The most distinctive feature of this site is a single loop tyrosine on the target, which five residues of the starting binder touch at once. The target is a BppU N-terminal domain-containing protein from an Acidobacteriota bacterium, and the binder is a nanobody of 126 residues. Structures and rankings alike are computed, each ranking resting on a score for a modelled interface; nothing here is measured, and whether any of these designs binds is unknown.

Target sequence: MPAGIYNFTCDQGATFERVIEITNYDDSIVDLSGKTGRMQVRKDIESASALIELTTENNRMTFDSNAGSITLLISAADTAALQFSGIYDLEVVSSDGTVDRVLQGIFDLDENVTT
Starting binder sequence: EVQLQASGGGLVQAGGSLRLSCAASGRTDSIYAMAWFRQAPGKEREFVTAIVLVDGIRSYTDSVKGRFTISRDNAKNTVYLEMNSLKPEDTAVYYCATLVDGLYKDVFIAGDYDYWGQGTQVTVSS

A model of the two together, with the target as the first chain:
């Protein structure tokens, strides 16, 4: 299943919080039970390191298995430290090691004029 | 050009439910996403929920997660907002909006939306 294109705008210095519900072709909720997630934002595909990483293990990503939703969270301190826009994908990892790339797109940093 | 007609608002007790609808007409074949925003008196318009029509990916503001559900009827070019467990802080004018071209646009950003409905008042009393 190809990754859905979904762009984000992150206001530098503000808390970034997004709730996204992924659905199957029949509009049923995707089963996230027992799965983990990771999202890397990179300046470009060849960058050696991520600008920021969101995972179900670092408090920047939460799955609601009953609702099929993914919550993304970056603190205001962490968004203030970001300096570049990037591209991202979001992967869901099953317990058997299967990796599904469910979202991809632009992560656009809106730089803070007032500091 | 797209015209949007929102309806279904009203007065409801806290804990109650309402269902809003937004019907699109005009050049509807180019719509990428449809969304609901709301504006309480003295506050900025805020994102509530959106659906991307091609793949059904839905988004919600955190405060309505689990209480509000967006759905669509593509045959009628209509989206619905099912609102449950309503709270007084949900009181606002609810606006429907469409985003025509999704390239480089973010469904959470009001300024990225191309066409707006006139709004429907939702009032939640204690």
């Amino acid at each position: 299943m190809p990754a859905g294109i979904y762009n984000f705008t992150c206001d530098q210095g503000a808390t970034f919080e997004r709730v996204i519900e992924i659905t199957n072709y029949d509009d049923s909720i995707v089963d996230l039970s027992g799965k983990t997630g990771r999202m890397q934002v990179r300046k470009d595909i060849e960058s050696a390191s991520a600008l920021i990483e969101l995972t179900t293990e670092n408090n920047r990503m939460t799955f609601d298995s009953n609702a099929g939703s993914i919550t993304l969270l970056i603190s205001a301190a962490d968004t203030a430290a970001l300096q570049f826009s990037g591209i991202y994908d979001l992967e869901v990892v099953s317990s058997d090691g299967t990796v599904d790339r469910v979202l991809q797109g632009i992560f656009d940093l809106d730089e803070n004029v007032t500091t | 050009e797209v015209q949007l007609q929102a309806s279904g608002g009203g007065l409801v007790q806290a804990g109650g439910s309402l269902r809003l609808s937004c019907a699109a007409s005009g050049r509807t074949d180019s719509i990428y996403a449809m969304a609901w925003f709301r504006q309480a008196p003295g506050k900025e318009r805020e994102f509530v929920t959106a659906i991307v029509l091609v793949d059904g990916i839905r988004s919600y503001t955190d405060s309505v997660k689990g209480r509000f559900t967006i759905s669509r009827d593509n045959a009628k070019n209509t989206v619905y907002l099912e609102m449950n467990s309503l709270k007084p802080e949900d009181t606002a004018v609810y606006y429907c909006a469409t985003l025509v071209d999704g390239l480089y646009k973010d469904v959470f950003i009001a300024g990225d939306y191309d066409y707006w409905g006139q709004g429907t008042q939702v009032t939640v009393s204690s």

Numbering runs sequentially along each chain, not by an antibody scheme. The tyrosine is target Tyr6. In the starting model, Val52, Ile57 and Ser59 of the binder's CDR2 and Val107 and Phe108 of its CDR3 all contact it. Around it, the target offers strands with both acidic residues (Asp11, Glu17, Glu21) and a basic one (Arg18), plus Asp27 in a loop. The binder's Arg58 pairs backbone to backbone with target Glu21, and its Asp106 lies against target Asn7, Phe8 and Thr9. Each step below mutates one or two binder residues and is compared with the baseline, the best-ranked design up to that point.

The first step combines two CDR3 mutations, Tyr104Thr and Ile109Lys. In the baseline, Tyr104 rests on target Ile106 and Ile109 on target Thr9. The double mutant is superior by the score and becomes the baseline. Thr104 now makes only slight contact with target Asn7 and Ile106, while Lys109 still lies against Thr9. Lysine may suit this polar neighbour better than isoleucine does, but the two mutations arrive together and their effects cannot be separated.

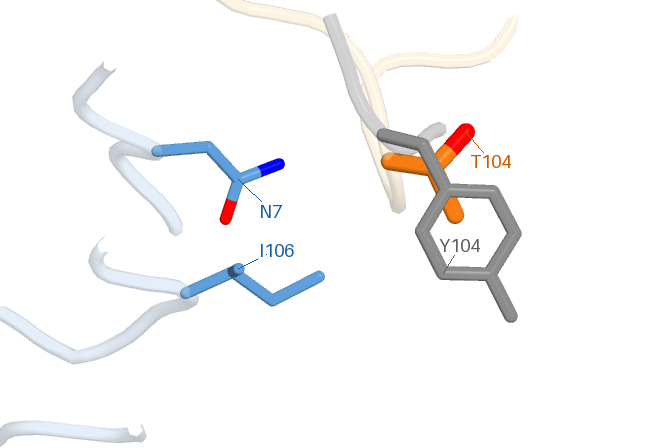
Close-up of Tyr104Thr, with the old side chain in gray, the new one in orange, and target residues Asn7 and Ile106 in blue. In every panel, a dashed line is a polar contact in that particular model; some don't hold up in repeat predictions, and the text doesn't count them.

The second step is Gly56Asn, in CDR2. Gly56 has no side chain, and its backbone hydrogen-bonds to target Thr23. By the score the mutant is superior, and Asn56 is carried forward. The backbone bond is no longer seen; Asn56 lightly touches target Thr23 and Asp27, and the binder's Arg72 loses its salt bridge with Asp27. These contacts do not account for the gain, although a polar side chain is at least compatible with such polar neighbours.

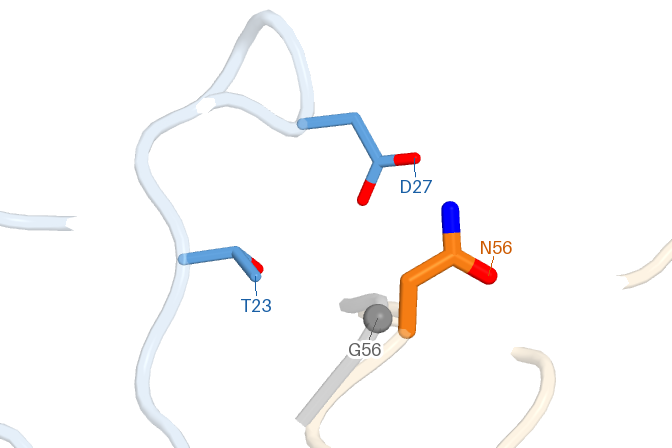
Close-up of Gly56Asn, with target residues Thr23 and Asp27.

The third step pairs Phe108Glu with Asp112Asn, both in CDR3. Phe108 lies against target Tyr6, Phe8, Arg18 and Ile20; Asp112 has no steady contact with the target. The pair is superior by the score and is kept. Glu108 forms a salt bridge with target Arg18 and a hydrogen bond with Tyr6, whereas Asn112 still touches nothing consistently. Opposite charges facing each other at Arg18 probably help, though Asp112Asn cannot be excluded as a contributor. The trade has costs: the bond from binder Tyr32 to the backbone of target Ile5 disappears, as does that from Asp106 to Thr9.

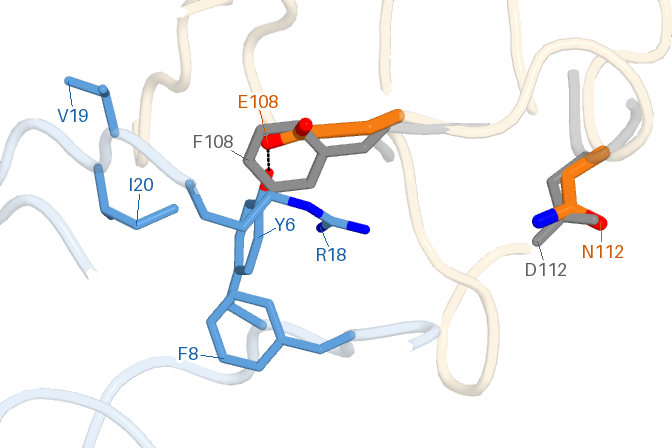
Close-up of Phe108Glu and Asp112Asn, with target residues Tyr6, Phe8, Arg18, Val19 and Ile20.

Next comes Ser59Thr in CDR2. Ser59 lies against target Tyr6 and hydrogen-bonds to it. The mutant is far inferior by the score, so Ser59 stays in the baseline. Thr59 keeps both contacts and adds a hydrogen bond to the backbone of target Val19, and three other new bonds appear elsewhere. The contacts therefore do not explain the drop. Threonine is slightly larger than serine, so limited room is one possibility.

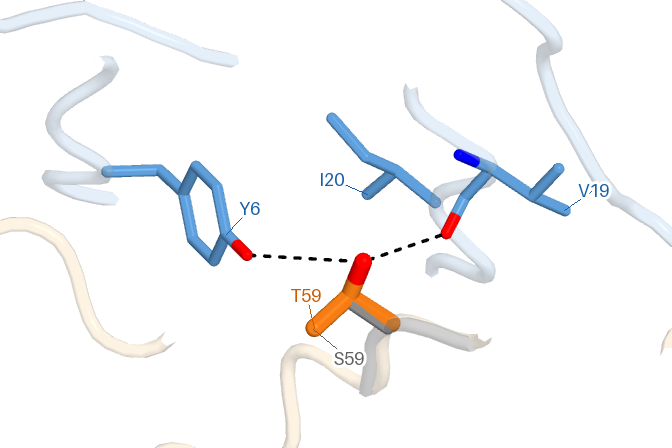
Close-up of Ser59Thr, with target residues Tyr6, Val19 and Ile20.

The fifth step joins Arg58Thr in CDR2 to Glu108Trp in CDR3. By now Arg58 forms salt bridges with target Glu21 and Asp27, besides its backbone pairing with Glu21; Glu108 holds its salt bridge with Arg18 and its bond to Tyr6. By the score this double mutant is far inferior, and the baseline is unchanged. The model gives no dependable placement for either new residue, so their contacts cannot be read. Both mutations remove a charge that faces an opposite one, which may be the reason, but the shares of the two are unknown.

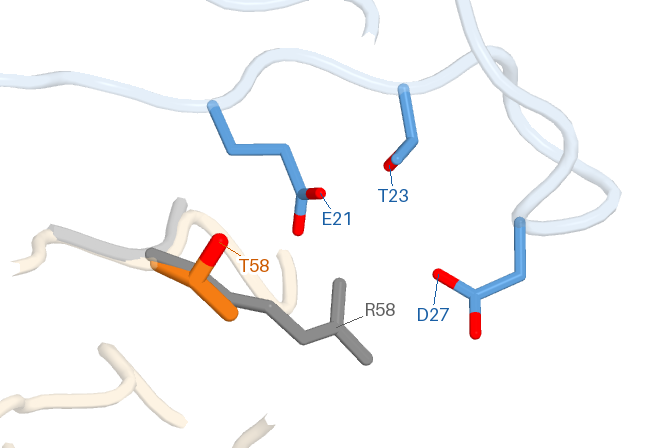
Close-up of Arg58Thr, the variant laid onto the earlier design's pose, with target residues Glu21, Thr23 and Asp27.

Ser59 is mutated again in the sixth step, this time to aspartate. The residue replaced still contacts and hydrogen-bonds to target Tyr6. Ser59Asp proves far inferior by the score and is not kept. Asp59 retains the Tyr6 bond, touches target Ile20 and gains a salt bridge with Arg18, while the binder's Glu108 loses its own bond to Tyr6. An added salt bridge evidently does not guarantee a better ranking. Like threonine, aspartate is larger than serine, which again fits a shortage of room without proving it.

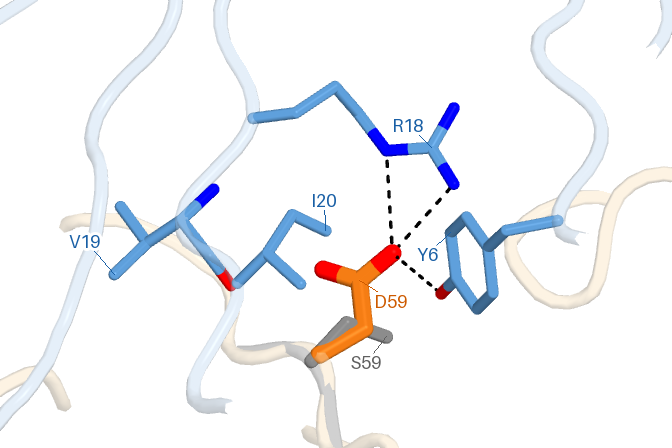
Close-up of Ser59Asp, with target residues Tyr6, Arg18, Val19 and Ile20.

In the seventh step, Arg58Lys in CDR2 accompanies Asp106His in CDR3. Arg58 has the Glu21 and Asp27 contacts already described. Asp106 touches target Asn7, Phe8 and Thr9, bonds to the backbone of Thr9, and forms a salt bridge with Arg18. The pair ranks far inferior by the score, leaving the baseline as it was. Neither new side chain is placed reliably. Lysine preserves the positive charge at 58, while histidine gives up the negative charge at 106; the latter could matter more, but this step cannot tell.

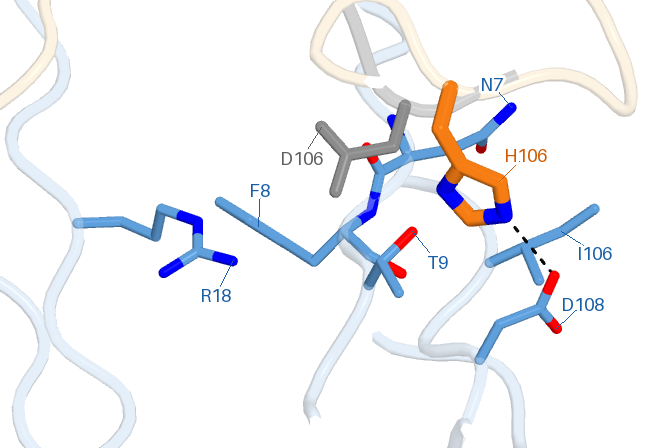
Close-up of Asp106His, with target residues Asn7, Phe8, Thr9, Arg18, Ile106 and Asp108.

The eighth step returns to position 104 in CDR3 with Thr104Arg. Thr104 contacts only target Ile106. The mutant is superior by the score, and Arg104 joins the baseline. It lies against target Ile5, and its backbone hydrogen-bonds to Asn7. Arginine's greater length probably helps it contact Ile5. Some contacts are given up in exchange, including the bond between binder Glu108 and target Tyr6, though the Glu108 salt bridge with Arg18 remains.

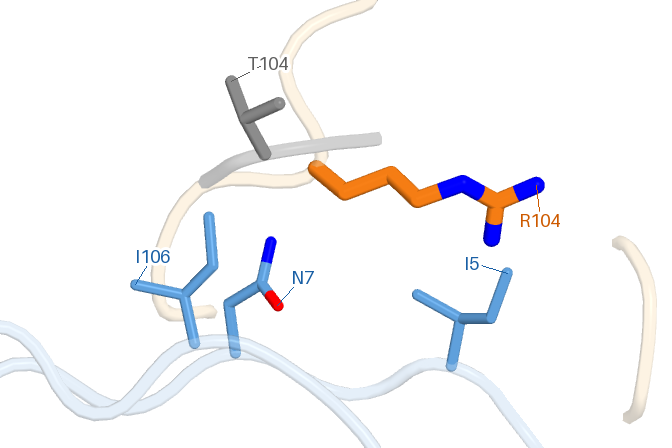
Close-up of Thr104Arg, with target residues Ile5, Asn7 and Ile106.

Two adjacent CDR3 residues change in the ninth step, Asp106Glu and Val107Pro. Asp106 contacts target Phe8 and Thr9, bonds to the Thr9 backbone and forms the salt bridge with Arg18; Val107 lies against Tyr6. Together the mutations are far inferior by the score, and neither is retained. Glu106 now sits near the like-charged target Asp108 instead of pairing with Arg18, a plausible source of trouble. Pro107 still touches Tyr6, but the binder's Arg58 loses both salt bridges. The two mutations remain inseparable.

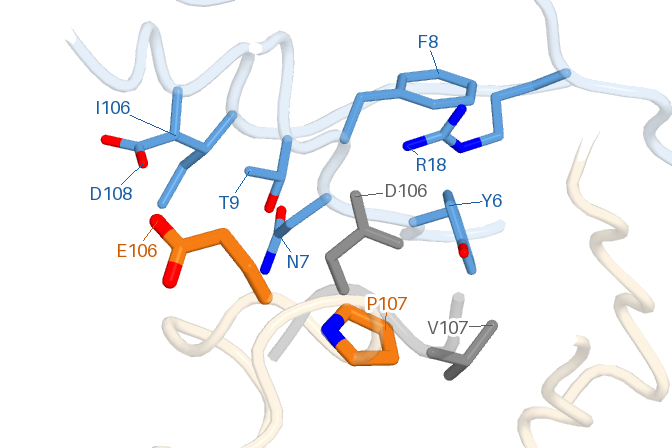
Close-up of Asp106Glu and Val107Pro, with target residues Tyr6, Asn7, Phe8, Thr9, Arg18, Ile106 and Asp108.

The tenth step is Arg58Thr together with Arg104Gly. Arg58 spans target Glu21 and Asp27 through its salt bridges, and Arg104 touches Ile5 and bonds to Asn7. The result is far inferior by the score, and both arginines stay. The new residues have no trustworthy modelled position. Two positive side chains are lost at once, and losing the one facing Glu21 and Asp27 is a likely contributor.

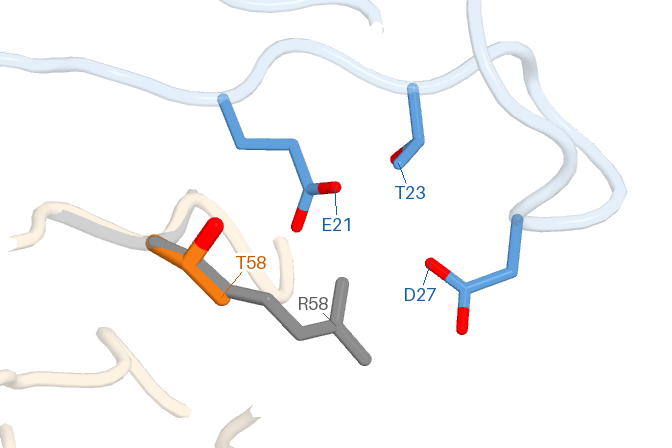
Close-up of Arg58Thr, the variant laid onto the earlier design's pose, with target residues Glu21, Thr23 and Asp27.

Asn56Lys and Ser59Tyr, both in CDR2, form the eleventh step. Asn56 only grazes target Asp27, and Ser59 hydrogen-bonds to Tyr6. Despite a new salt bridge from Lys56 to Asp27, the double mutant is far inferior by the score and is set aside. Tyr59 contacts target Tyr6 and Ile20 but lacks the serine's hydrogen bond, and the binder's Val52 and Ile57 both lose their contacts with Tyr6. The bulk of tyrosine may disturb this cluster, although Asn56Lys shares the result.

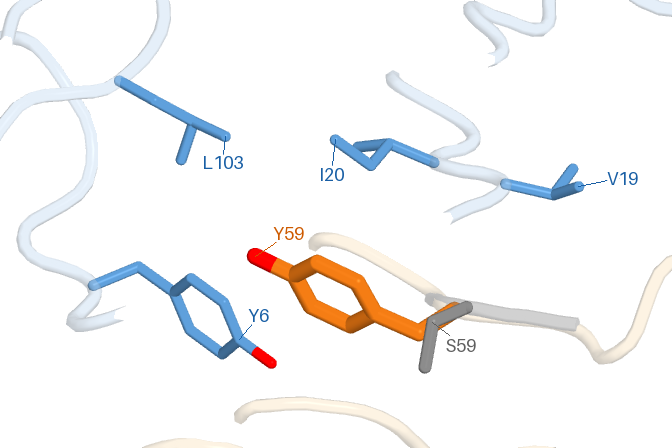
Close-up of Ser59Tyr, with target residues Tyr6, Val19, Ile20 and Leu103.

The twelfth step changes Asp106 to phenylalanine and Glu108 to aspartate, both in CDR3. In the baseline each forms a salt bridge with target Arg18, and Asp106 also bonds to the Thr9 backbone. This pair, too, is far inferior by the score; the baseline stands. Phe106 makes contacts with target Asn7, Phe8, Ile106 and Asp108 but cannot carry the lost charge. Asp108 on the binder keeps its salt bridge with Arg18. Losing the charge at 106 is therefore the more likely problem, without being isolated.

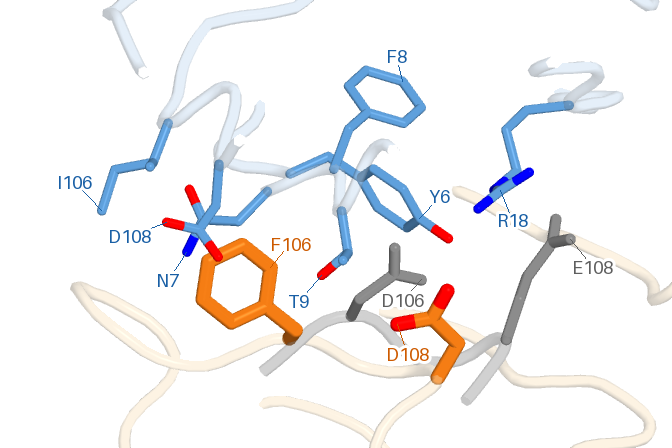
Close-up of Asp106Phe and Glu108Asp, with target residues Tyr6, Asn7, Phe8, Thr9, Arg18, Ile106 and Asp108.

Arg58Tyr stands alone in the thirteenth step. Arg58 combines backbone pairing and side-chain contact with target Glu21 with salt bridges to Glu21 and Asp27. By the score, the tyrosine mutant is far inferior and is not adopted. Tyr58 keeps the backbone pairing and the contact with Glu21, but both salt bridges go. With no second mutation to blame, the missing positive charge is the probable reason.

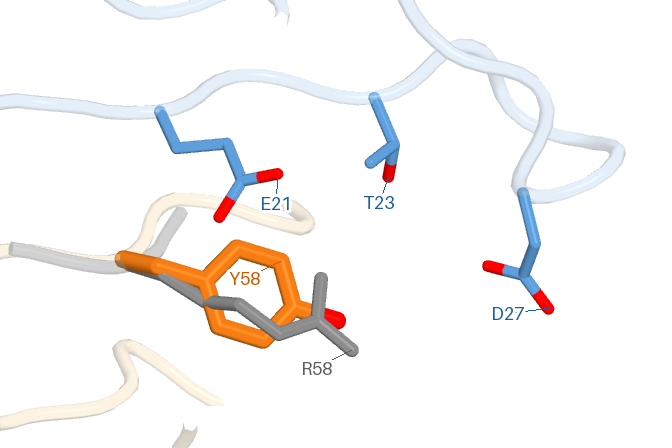
Close-up of Arg58Tyr, with target residues Glu21, Thr23 and Asp27.

The fourteenth step is Ile57Leu in CDR2. Ile57 touches target Gly4, Tyr6 and Leu103. The mutant is level with the baseline by the score, so isoleucine is retained. Leu57 still lies against Tyr6 and now touches Ile20 in place of Gly4 and Leu103. The two side chains are similar in size and equally nonpolar, which probably explains the tie.

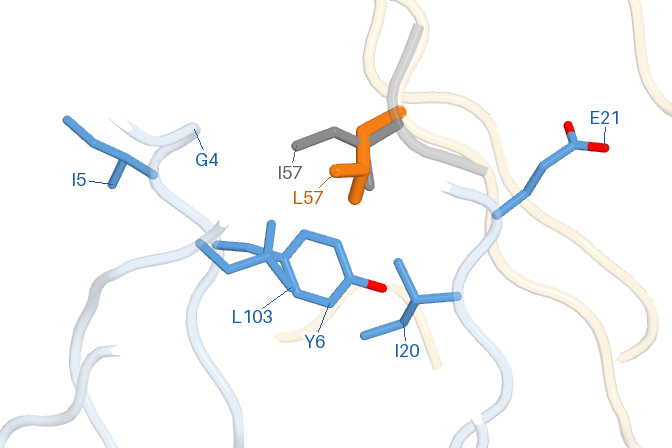
Close-up of Ile57Leu, with target residues Gly4, Ile5, Tyr6, Ile20, Glu21 and Leu103.

Asp106Gly, in CDR3, is the fifteenth step. Asp106 has its salt bridge with target Arg18, its bond to the Thr9 backbone and its contact with Phe8. The single mutation is far inferior by the score, and Asp106 remains. Gly106 merely brushes Asn7, Phe8 and Thr9, and the binder's Arg58 loses its salt bridges as well. Glycine supplies neither the charge nor the side-chain hydrogen bond, the likely cause.

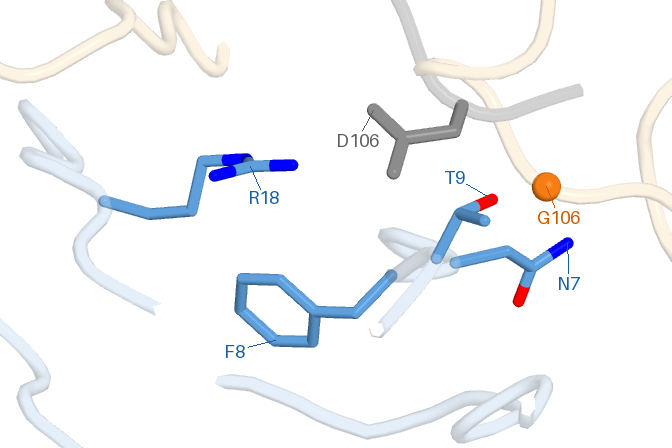
Close-up of Asp106Gly, with target residues Asn7, Phe8, Thr9 and Arg18.

The sixteenth step is Leu103Met in CDR3. Leu103 has only a marginal contact with target Asn7. By the score the mutant matches the baseline, and leucine stays. Met103 has the same marginal contact, so a residue this peripheral probably has little influence when one nonpolar side chain replaces another.

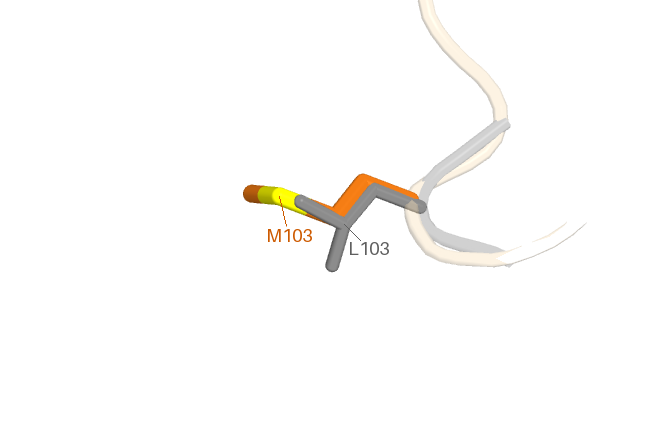
Close-up of Leu103Met, with no target residue close enough to be drawn.

Val107Lys, also in CDR3, is the seventeenth step. Val107 lies against target Tyr6. The lysine mutant is far inferior by the score, and the valine is kept. Lys107 receives no reliable position, so its contacts are unknown. A long, charged side chain in place of a small nonpolar one is a reasonable suspect.

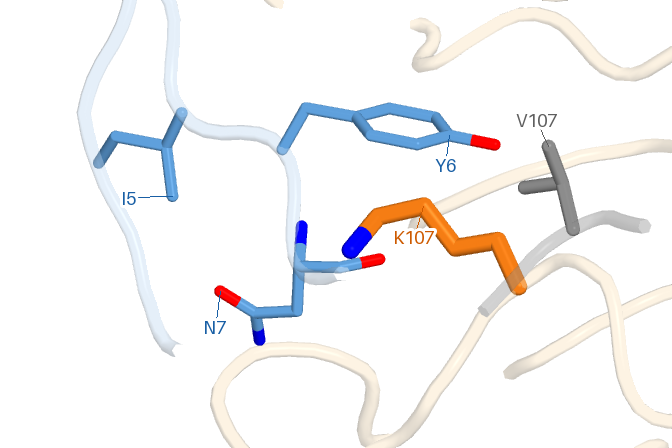
Close-up of Val107Lys, with target residues Ile5, Tyr6 and Asn7.

The eighteenth step places Val52Ile beside Arg58Tyr, both in CDR2. Val52 contacts target Tyr6, and Arg58 holds Glu21 and Asp27. The combination is far inferior by the score, and the baseline does not move. Ile52 still touches Tyr6, while Tyr58 again lacks the salt bridges. This agrees with Arg58Tyr on its own; what Val52Ile contributes is hidden.

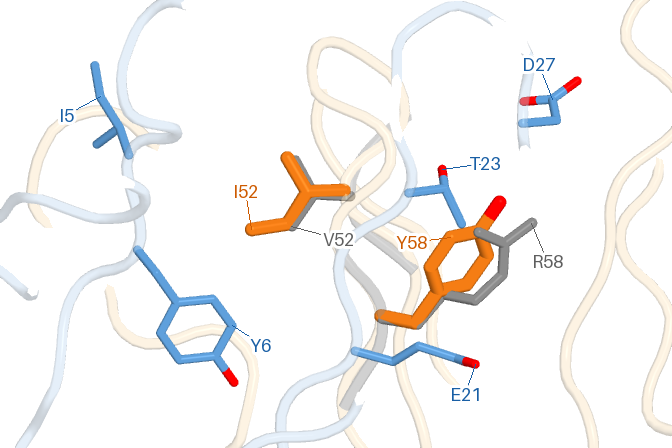
Close-up of Arg58Tyr and Val52Ile, with target residues Ile5, Tyr6, Glu21, Thr23 and Asp27.

The best-ranked design is thus the one reached at the eighth step. It carries Gly56Asn, Tyr104Arg, Phe108Glu, Ile109Lys and Asp112Asn, and is far superior to the starting design by the score.

Final binder sequence: EVQLQASGGGLVQAGGSLRLSCAASGRTDSIYAMAWFRQAPGKEREFVTAIVLVDNIRSYTDSVKGRFTISRDNAKNTVYLEMNSLKPEDTAVYYCATLVDGLRKDVEKAGNYDYWGQGTQVTVSS

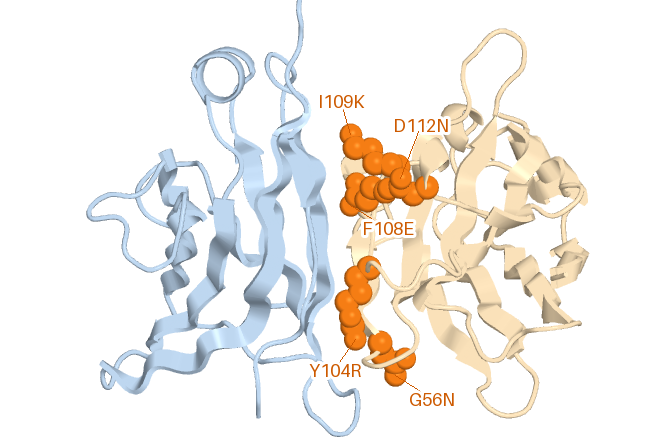
The whole final complex, with the target in pale blue, the binder in pale orange, and the side chains that differ from the start as orange spheres.

For this target, the predictions favour a binder that matches charge around a nonpolar and polar cluster at Tyr6. Position 58 favours arginine, facing target Glu21 and Asp27: tyrosine alone ranks far lower, and threonine does so in company. Lysine is tried only alongside another mutation, so it remains open. Position 106 favours aspartate, facing Arg18 and the Thr9 backbone. Glycine alone is far inferior there, while histidine, glutamate and phenylalanine fail only in pairs.

Around Tyr6, position 59 favours serine; threonine and aspartate each rank far lower alone, even with their hydrogen bonds intact, so added size is best avoided there. Position 107 favours valine over lysine, and position 57 accepts isoleucine or leucine. At position 108, an acid facing Arg18 seems preferable to phenylalanine, and at 109 lysine, which ends up in a salt bridge with target Asp11, seems preferable to isoleucine, but both gains come from paired mutations. Arginine at 104 and asparagine at 56 are each favoured by a single mutation, the latter without a clear explanation from its contacts. Above all, new contacts alone are a poor guide: several mutations gain a bond or salt bridge and still rank far lower.